Researcher: The surface in question is a patch of strands, loops and neighbouring helices on a DUF2513 domain-containing protein from Lactobacillaceae. The binder is a nanobody, and numbering runs sequentially along each chain.

Target: MKLNPDCIRDILLAVEDTSSYGKIISSFELYKSKSLSNYSENEILYHVRQLAWSKMLEQTDFYLDNSFSILDLSPQGHEFLNNIRSDDNWNKTKEFSGKLGSFAISTLQSVASSVMSISIQKYLGL

Starting nanobody: EVQLVESGGGVVQPGGSLRLSCAASGFTFSNYRLYWYRQAAGIERELIASIHPEGYQYYVDSVKGRFTISRDNSENTMYLQMNSLRAEDTGLYYCTAEQGMRVGNPSFPKDLYWGQGTLVTVSS

Folding the sequences together gives this model.
């Protein structure tokens, strides 16, 4: 399945919104999330695996029935989400990652960090 | 010693009912996802039902509405109630218990246990 960068960001946002201290997030909760309603369960599962593999999710378990559980965003996941939360930064991140020919999570993360750095410099007049 | 033991298989006529049991020893079901698989002759094992610790249940379309999975954590036992049985339900029925696979470094060991199976034959 091709990586869908919008599904990646939407999952990170849904995990942040659903998380609460000491509670495991179930795949059932994410599949019923209104913000993820445009994605199939297979697309959500695929991207959750990619995010977990990329260390963006904390304590993620996968099961034989294609269900999963997530504790929270990792510190790296929070940082990545903060860099892509703004639609302006996100659109620039997708544009430049597309020009590099890759929507791999490592590419999105690197490009998003650079886009955010430039945005901060412009805001501060540096 | 960790064991899963299926029971309740047998010969039944089409339209009949059976109740399968899966008893665990050497570990406690309560935090495990539990599954029933079936294997017909010449076919790979297929997942037919699952029940999660929080109570969520899954059924493959071919058994939905006819089969019911349940668990009794106090008896360390899982059940499969099979109603309206058909000839195509004939096969070996296996139970499994799974803690899942943690993604990370180091790899989290997972527990995955299988029973030996109980035979269900649906024939006139």
């Amino acid at each position: 399945m091709k990586l869908n960068p919008d599904c990646i960001r939407d999952i990170l946002l849904a995990v942040e919104d659903t998380s609460s201290y000491g509670k495991i997030i179930s795949s059932f909760e994410l599949y019923k999330s209104k913000s993820l309603s445009n994605y199939s369960e297979n697309e959500i599962l695929y991207h959750v695996r990619q995010l977990a593999w990329s260390k963006m999710l904390e304590q993620t378990d996968f099961y034989l029935d294609n269900s999963f559980s997530i504790l929270d965003l990792s510190p790296q996941g929070h940082e990545f989400l903060n860099n892509i939360r703004s639609d302006d930064n996100w659109n620039k991140t997708k544009e430049f990652s597309g020009k590099l020919g890759s929507f791999a999570i490592s590419t999105l993360q690197s490009v998003a960090s650079s886009v955010m750095s430039i945005s901060i410099q412009k805001y501060l007049g540096l | 010693e960790v064991q899963l033991v299926e029971s309740g298989g047998g010969v039944v006529q089409p339209g009949g009912s059976l109740r399968l049991s899966c008893a665990a020893s050497g570990f406690t079901f309560s935090n495990y996802r539990l599954y029933w698989y079936r294997q017909a002759a010449g076919i790979e094992r297929e997942l037919i039902a699952s029940i999660h610790p929080e109570g969520y249940q899954y059924y493959v379309d071919s058994v939905k509405g006819r089969f019911t999975i349940s668990r009794d954590n106090s008896e360390n036992t899982m059940y499969l109630q099979m109603n309206s049985l058909r000839a195509e339900d004939t096969g070996l029925y296996y139970c499994t218990a799974e803690q899942g696979m943690r993604v990370g470094n180091p790899s989290f060991p997972k527990d995955l246990y299988w029973g030996q199976g109980t035979l269900v034959t649906v024939s006139s």

Modeller: Every structure and effect on binding here comes from computation rather than experiment. Each trial is compared with the best design so far, the template.

Researcher: The first substitution is K to R at position 110, in CDR3. The starting design has no reliable pose, so the lysine's contacts are unknown. Is the variant a weaker or stronger partner?

Modeller: Stronger, the prediction says, and it becomes the template. R110 rests against target L64, perhaps helped by its broad, flat guanidinium group.

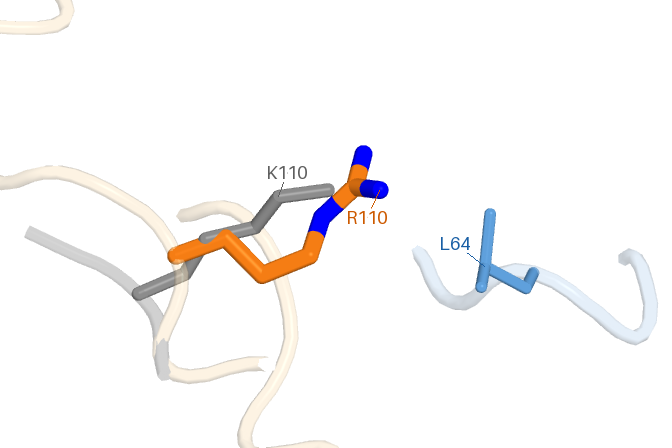
K to R at position 110 beside target L64, with the old side chain gray, the new one orange and the target blue. Dashes in these pictures mark polar contacts in a single prediction; only those that persist from model to model count as bonds in the text.

Researcher: Do R to K at position 33 and E to A at position 54 improve affinity? R33 lies against target Y63 and hydrogen-bonds to it and target S67; E54 grazes target S26.

Modeller: Yes, predicted affinity improves, and both are kept. K33 still meets target Y63 and forms a salt bridge with target D65, while A54 touches target I24. Binder N31 and H52 gain contacts as binder Y35 and L47 lose theirs. Either the charge pairing or the nonpolar contact could be responsible.

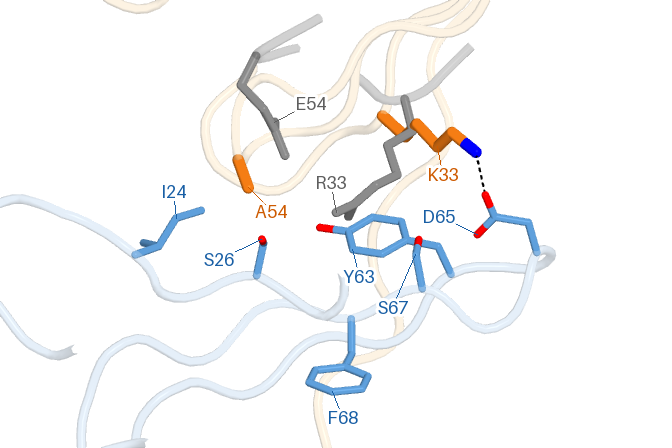
R to K at position 33 and E to A at position 54, with target I24, S26, Y63 and D65.

Researcher: Y56 in CDR2 leans on target F28. If Y to I at position 56 were the only change, would binding remain the same?

Modeller: Yes, predicted binding is about the same, so the template stands. Isoleucine also reaches target F28, suggesting that this contact needs no aromatic ring.

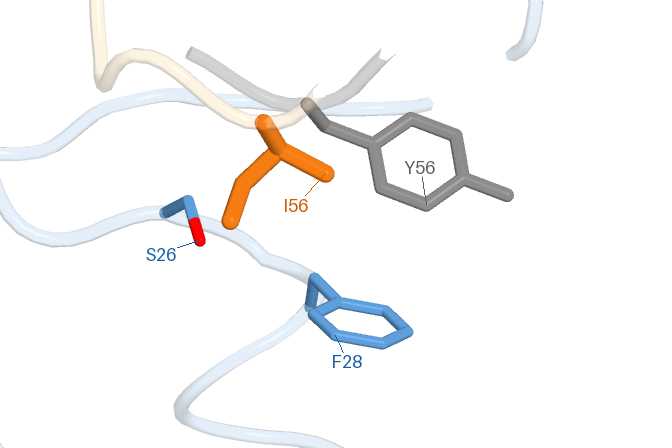
Y to I at position 56, with target S26 and F28.

Researcher: Take Y to F at position 32 and F to Y at position 108. Y32 brushes target Y63, and F108 has no lasting target contact. Weaker or stronger?

Modeller: Stronger, as modelled, and both carry forward. Their own contacts are unchanged, though the backbone of binder R102 gains a hydrogen bond to target D61. Any effect of either substitution seems indirect.

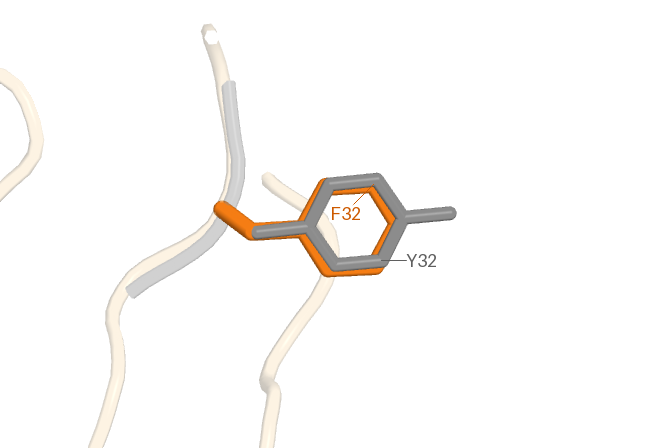
Y to F at position 32, with no target residue near enough to draw.

Researcher: Does affinity improve with K to R at position 33 and V to L at position 103? K33 engages target Y63 and D65. V103 nestles against target A52, W53 and F62, pairing backbones with target T60.

Modeller: No, computed affinity drops, and neither is kept. R33 retains those contacts and adds a hydrogen bond to target S67. L103 trades target A52 for R49, and binder positions 102 and 103 lose their backbone bonds. The longer leucine may displace CDR3, though its effect isn't isolated.

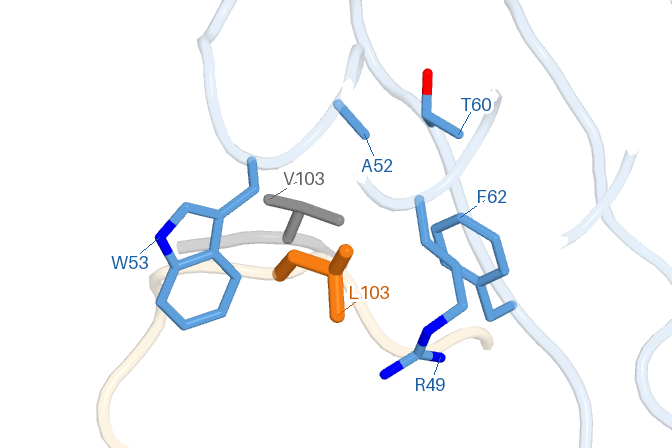
V to L at position 103, with target R49, A52, W53, T60 and F62.

Researcher: Consider N to G at position 31, E to D at position 98 and R to T at position 102. N31 hydrogen-bonds to target D61 and Y63. E98 touches target Y63 and L64, bonding to the latter's backbone. R102 lies along target Q59 and D61, salt-bridging the aspartate. Would binding stay the same?

Modeller: No, it is predicted to fall sharply, so the template stays. D98 keeps its contacts, G31 only skims target Y63, and T102 is left with a hydrogen bond to target D61. Losing the salt bridge is one plausible cause.

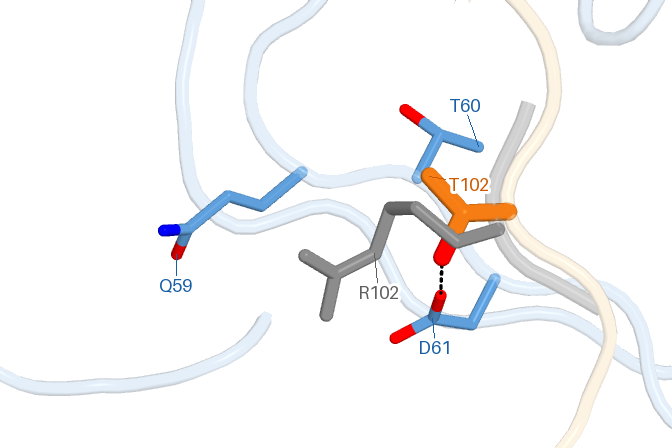
R to T at position 102, with target Q59, T60 and D61.

Researcher: Do Y to H at position 56, Q to R at position 99 and N to D at position 105 make a weaker or stronger partner? Y56 now contacts target S26 and F28, Q99 grazes target Y63, and N105 has no consistent contact.

Modeller: A stronger one, by prediction, and this becomes the template. H56 stays against target F28, while R99 and D105 make no steady target contact. Binder H52 moves its hydrogen bond from target S67 to the target F68 backbone, and binder R102 loses its backbone bond. These contacts don't explain the gain.

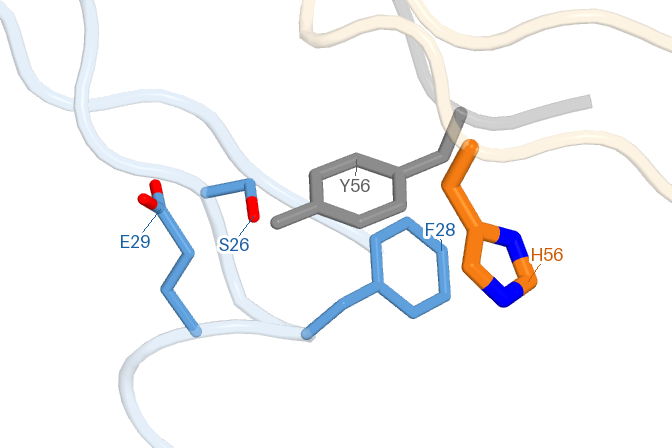
Y to H at position 56, with target S26, F28 and E29.

Researcher: Does R to N at position 102 alone improve affinity? The arginine still lies along target Q59 and pairs with target D61.

Modeller: No, predicted affinity drops steeply, and R102 stays. N102 hardly reaches target T60 and D61, and binder V103 loses its backbone bond to target T60. Arginine's length and positive charge probably anchor this stretch of CDR3; neither asparagine nor threonine offers them.

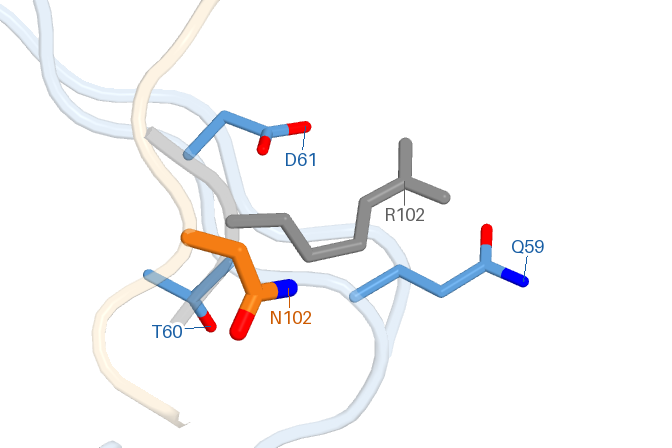
R to N at position 102, with target Q59, T60 and D61.

Researcher: H52 sits among target S26, F28, Y63 and S69, bonding to the target F68 backbone. With H to W at position 52, would binding hold steady?

Modeller: No, modelled binding decreases greatly, so histidine is retained. W52 meets only target S26 and S67. Despite new contacts elsewhere, binder N31 and P53 let go of target Y63, and binder A54 leaves target I24. Tryptophan seems too bulky for this spot.

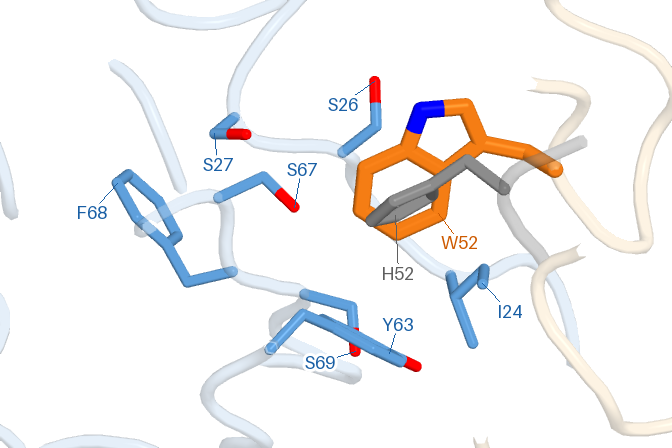
H to W at position 52, with target S26, Y63, S67, F68 and S69.

Researcher: What about E to S at position 98 with V to S at position 103? E98 holds target Y63 and L64; V103 meets target A52, W53, T60 and F62. Weaker or stronger?

Modeller: Far weaker in the prediction, with no dependable pose, and both are discarded. Small, polar serine probably lacks both glutamate's reach and valine's hydrophobic surface, but the effects can't be separated.

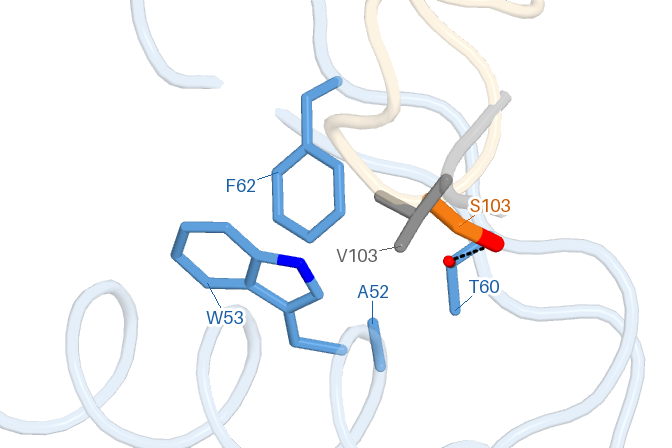
V to S at position 103, with target A52, W53, T60 and F62.

Researcher: Is affinity improved by N to D at position 31, H to I at position 56 and M to Y at position 101? The N31 backbone bonds to target Y63, H56 touches target F28, and M101 pairs backbones with target F62.

Modeller: No, expected affinity drops, leaving the template unchanged. Y101 keeps the backbone pairing, but D31 disengages and I56 only brushes target S26 and F28. Binder H52 and P53 also lose contacts, though others form. Repulsion between D31 and target D61 might contribute.

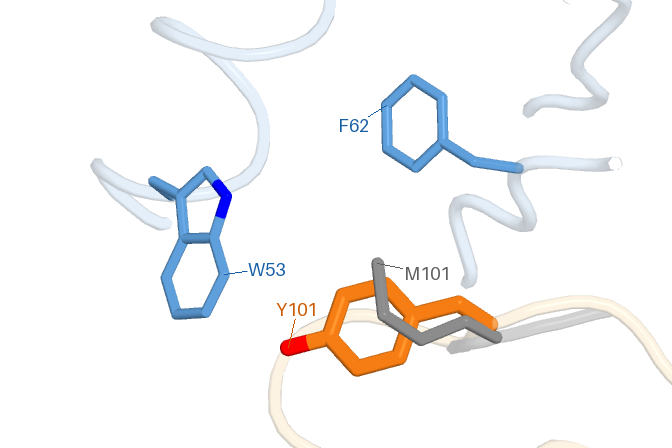
M to Y at position 101, with target W53 and F62.

Researcher: Would binding remain the same with H to I at position 56, E to S at position 98 and M to I at position 101? On the target, H56 meets F28, E98 meets Y63 and L64, and M101 bonds to F62.

Modeller: No, computed binding falls a long way, and none is adopted. I101 preserves the backbone bond, I56 shifts to target S26, and S98 has no stable contact. Binder N31 and H52 lose contacts too. Both variants with S98 fare badly, which implicates it without isolating it.

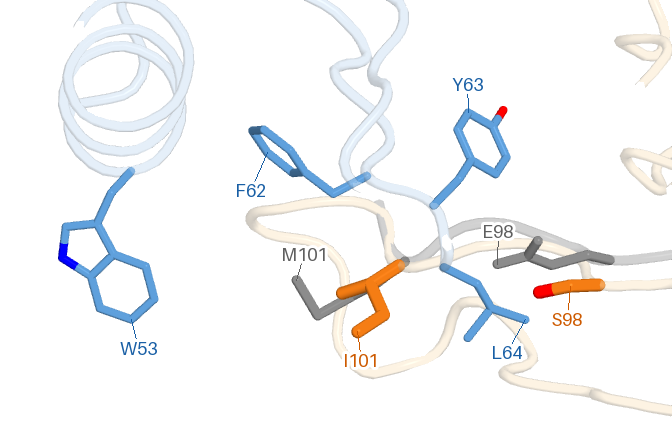
M to I at position 101 and E to S at position 98, with target W53, F62, Y63 and L64.

Researcher: Next are K to N at position 33, P to L at position 53 and V to T at position 103. K33 and P53 touch target Y63, K33 pairs with target D65, and V103 sits against target A52, W53 and F62. A weaker or stronger partner?

Modeller: Weaker, the prediction suggests, so the template holds. N33 exchanges the salt bridge for hydrogen bonds to target D65 and S67. L53 gains target I24 as binder A54 loses it, and T103 keeps its backbone bond but leaves target F62. Lost charge pairing and poorer hydrophobic packing could both matter.

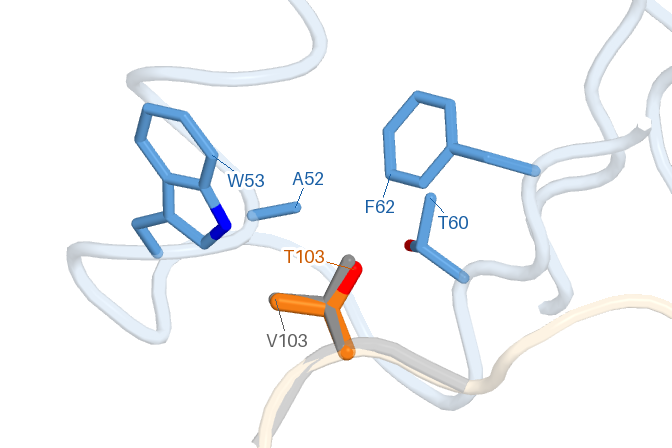
V to T at position 103, with target A52, W53, T60 and F62.

Researcher: Do H to Y at position 56 and G to P at position 100 raise affinity? H56 contacts target F28, while G100 skims target D61, F62 and Y63.

Modeller: No, predicted affinity is about steady, and neither is kept. Y56 retains target F28, P100 presses on target D61 and Y63, and binder M101 settles against target F62. The extra contact brings no evident net benefit.

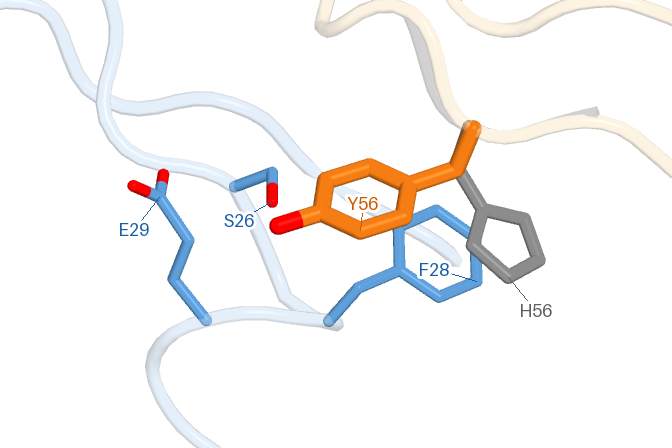
H to Y at position 56, with target S26, F28 and E29.

Researcher: Suppose the differences are E to A at position 98, G to I at position 100 and R to L at position 110. E98 and R110 both touch target L64 and bond to the target backbone, at L64 and F62 respectively; G100 makes only glancing contact. Would binding be unchanged?

Modeller: No, a large decrease is predicted, with no reliable pose, and the template stays. Alanine and leucine side chains cannot make those hydrogen bonds, and isoleucine may crowd the strand, but the cause is uncertain.

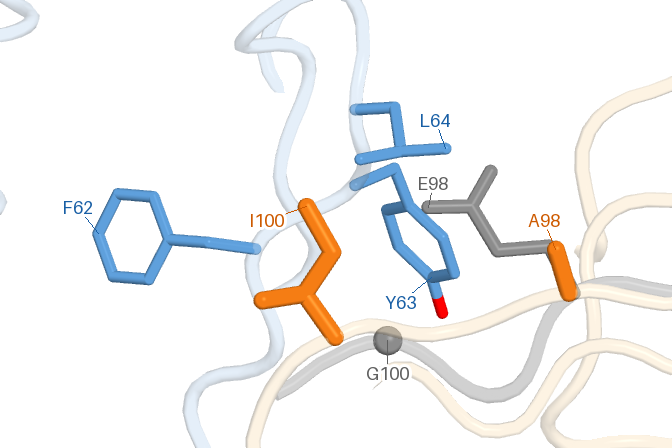
G to I at position 100 and E to A at position 98, laid onto the template's pose, with target F62, Y63 and L64.

Researcher: Which design is best overall?

Modeller: The one from the seventh trial, carrying F32, K33, A54, H56, R99, D105, Y108 and R110. It has a confidently modelled interface and far better predicted binding than the start.

Its sequence: EVQLVESGGGVVQPGGSLRLSCAASGFTFSNFKLYWYRQAAGIERELIASIHPAGHQYYVDSVKGRFTISRDNSENTMYLQMNSLRAEDTGLYYCTAERGMRVGDPSYPRDLYWGQGTLVTVSS

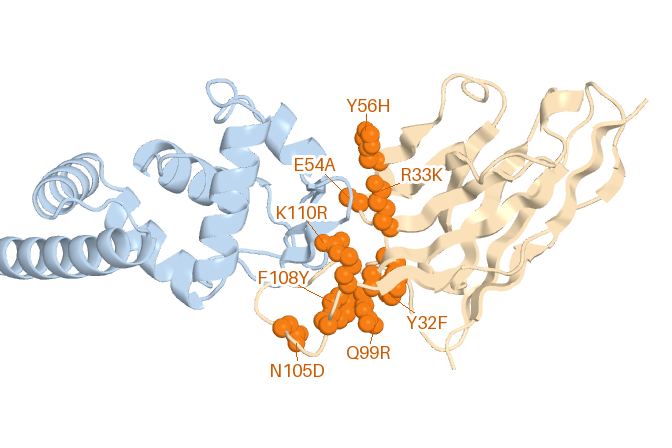
The final complex, with the target pale blue, the binder pale orange and side chains differing from the start as orange spheres.

Researcher: What does this target want from a binder?

Modeller: The predictions favor a CDR3 that pairs backbones with target T60 and F62, through binder positions 103 and 101. Alongside, they favor a compact hydrophobic valine at 103, a long, positive arginine at 102 for target D61, and E98 and R110 to hydrogen-bond to the target backbone.

In the other loops, they favor N31, K33 and P53 around target Y63, with the lysine's charge facing target D65. A modest, hydrogen-bonding ring suits binder position 52, and small A54 fits beside target I24. Position 56 is more tolerant, with tyrosine, isoleucine or histidine able to meet target F28.

The clearest predicted penalties come from tryptophan at 52 and a shorter, neutral side chain at 102. Serine or alanine at 98 and larger or polar residues at 103 also look best avoided, though that evidence comes only from combined substitutions.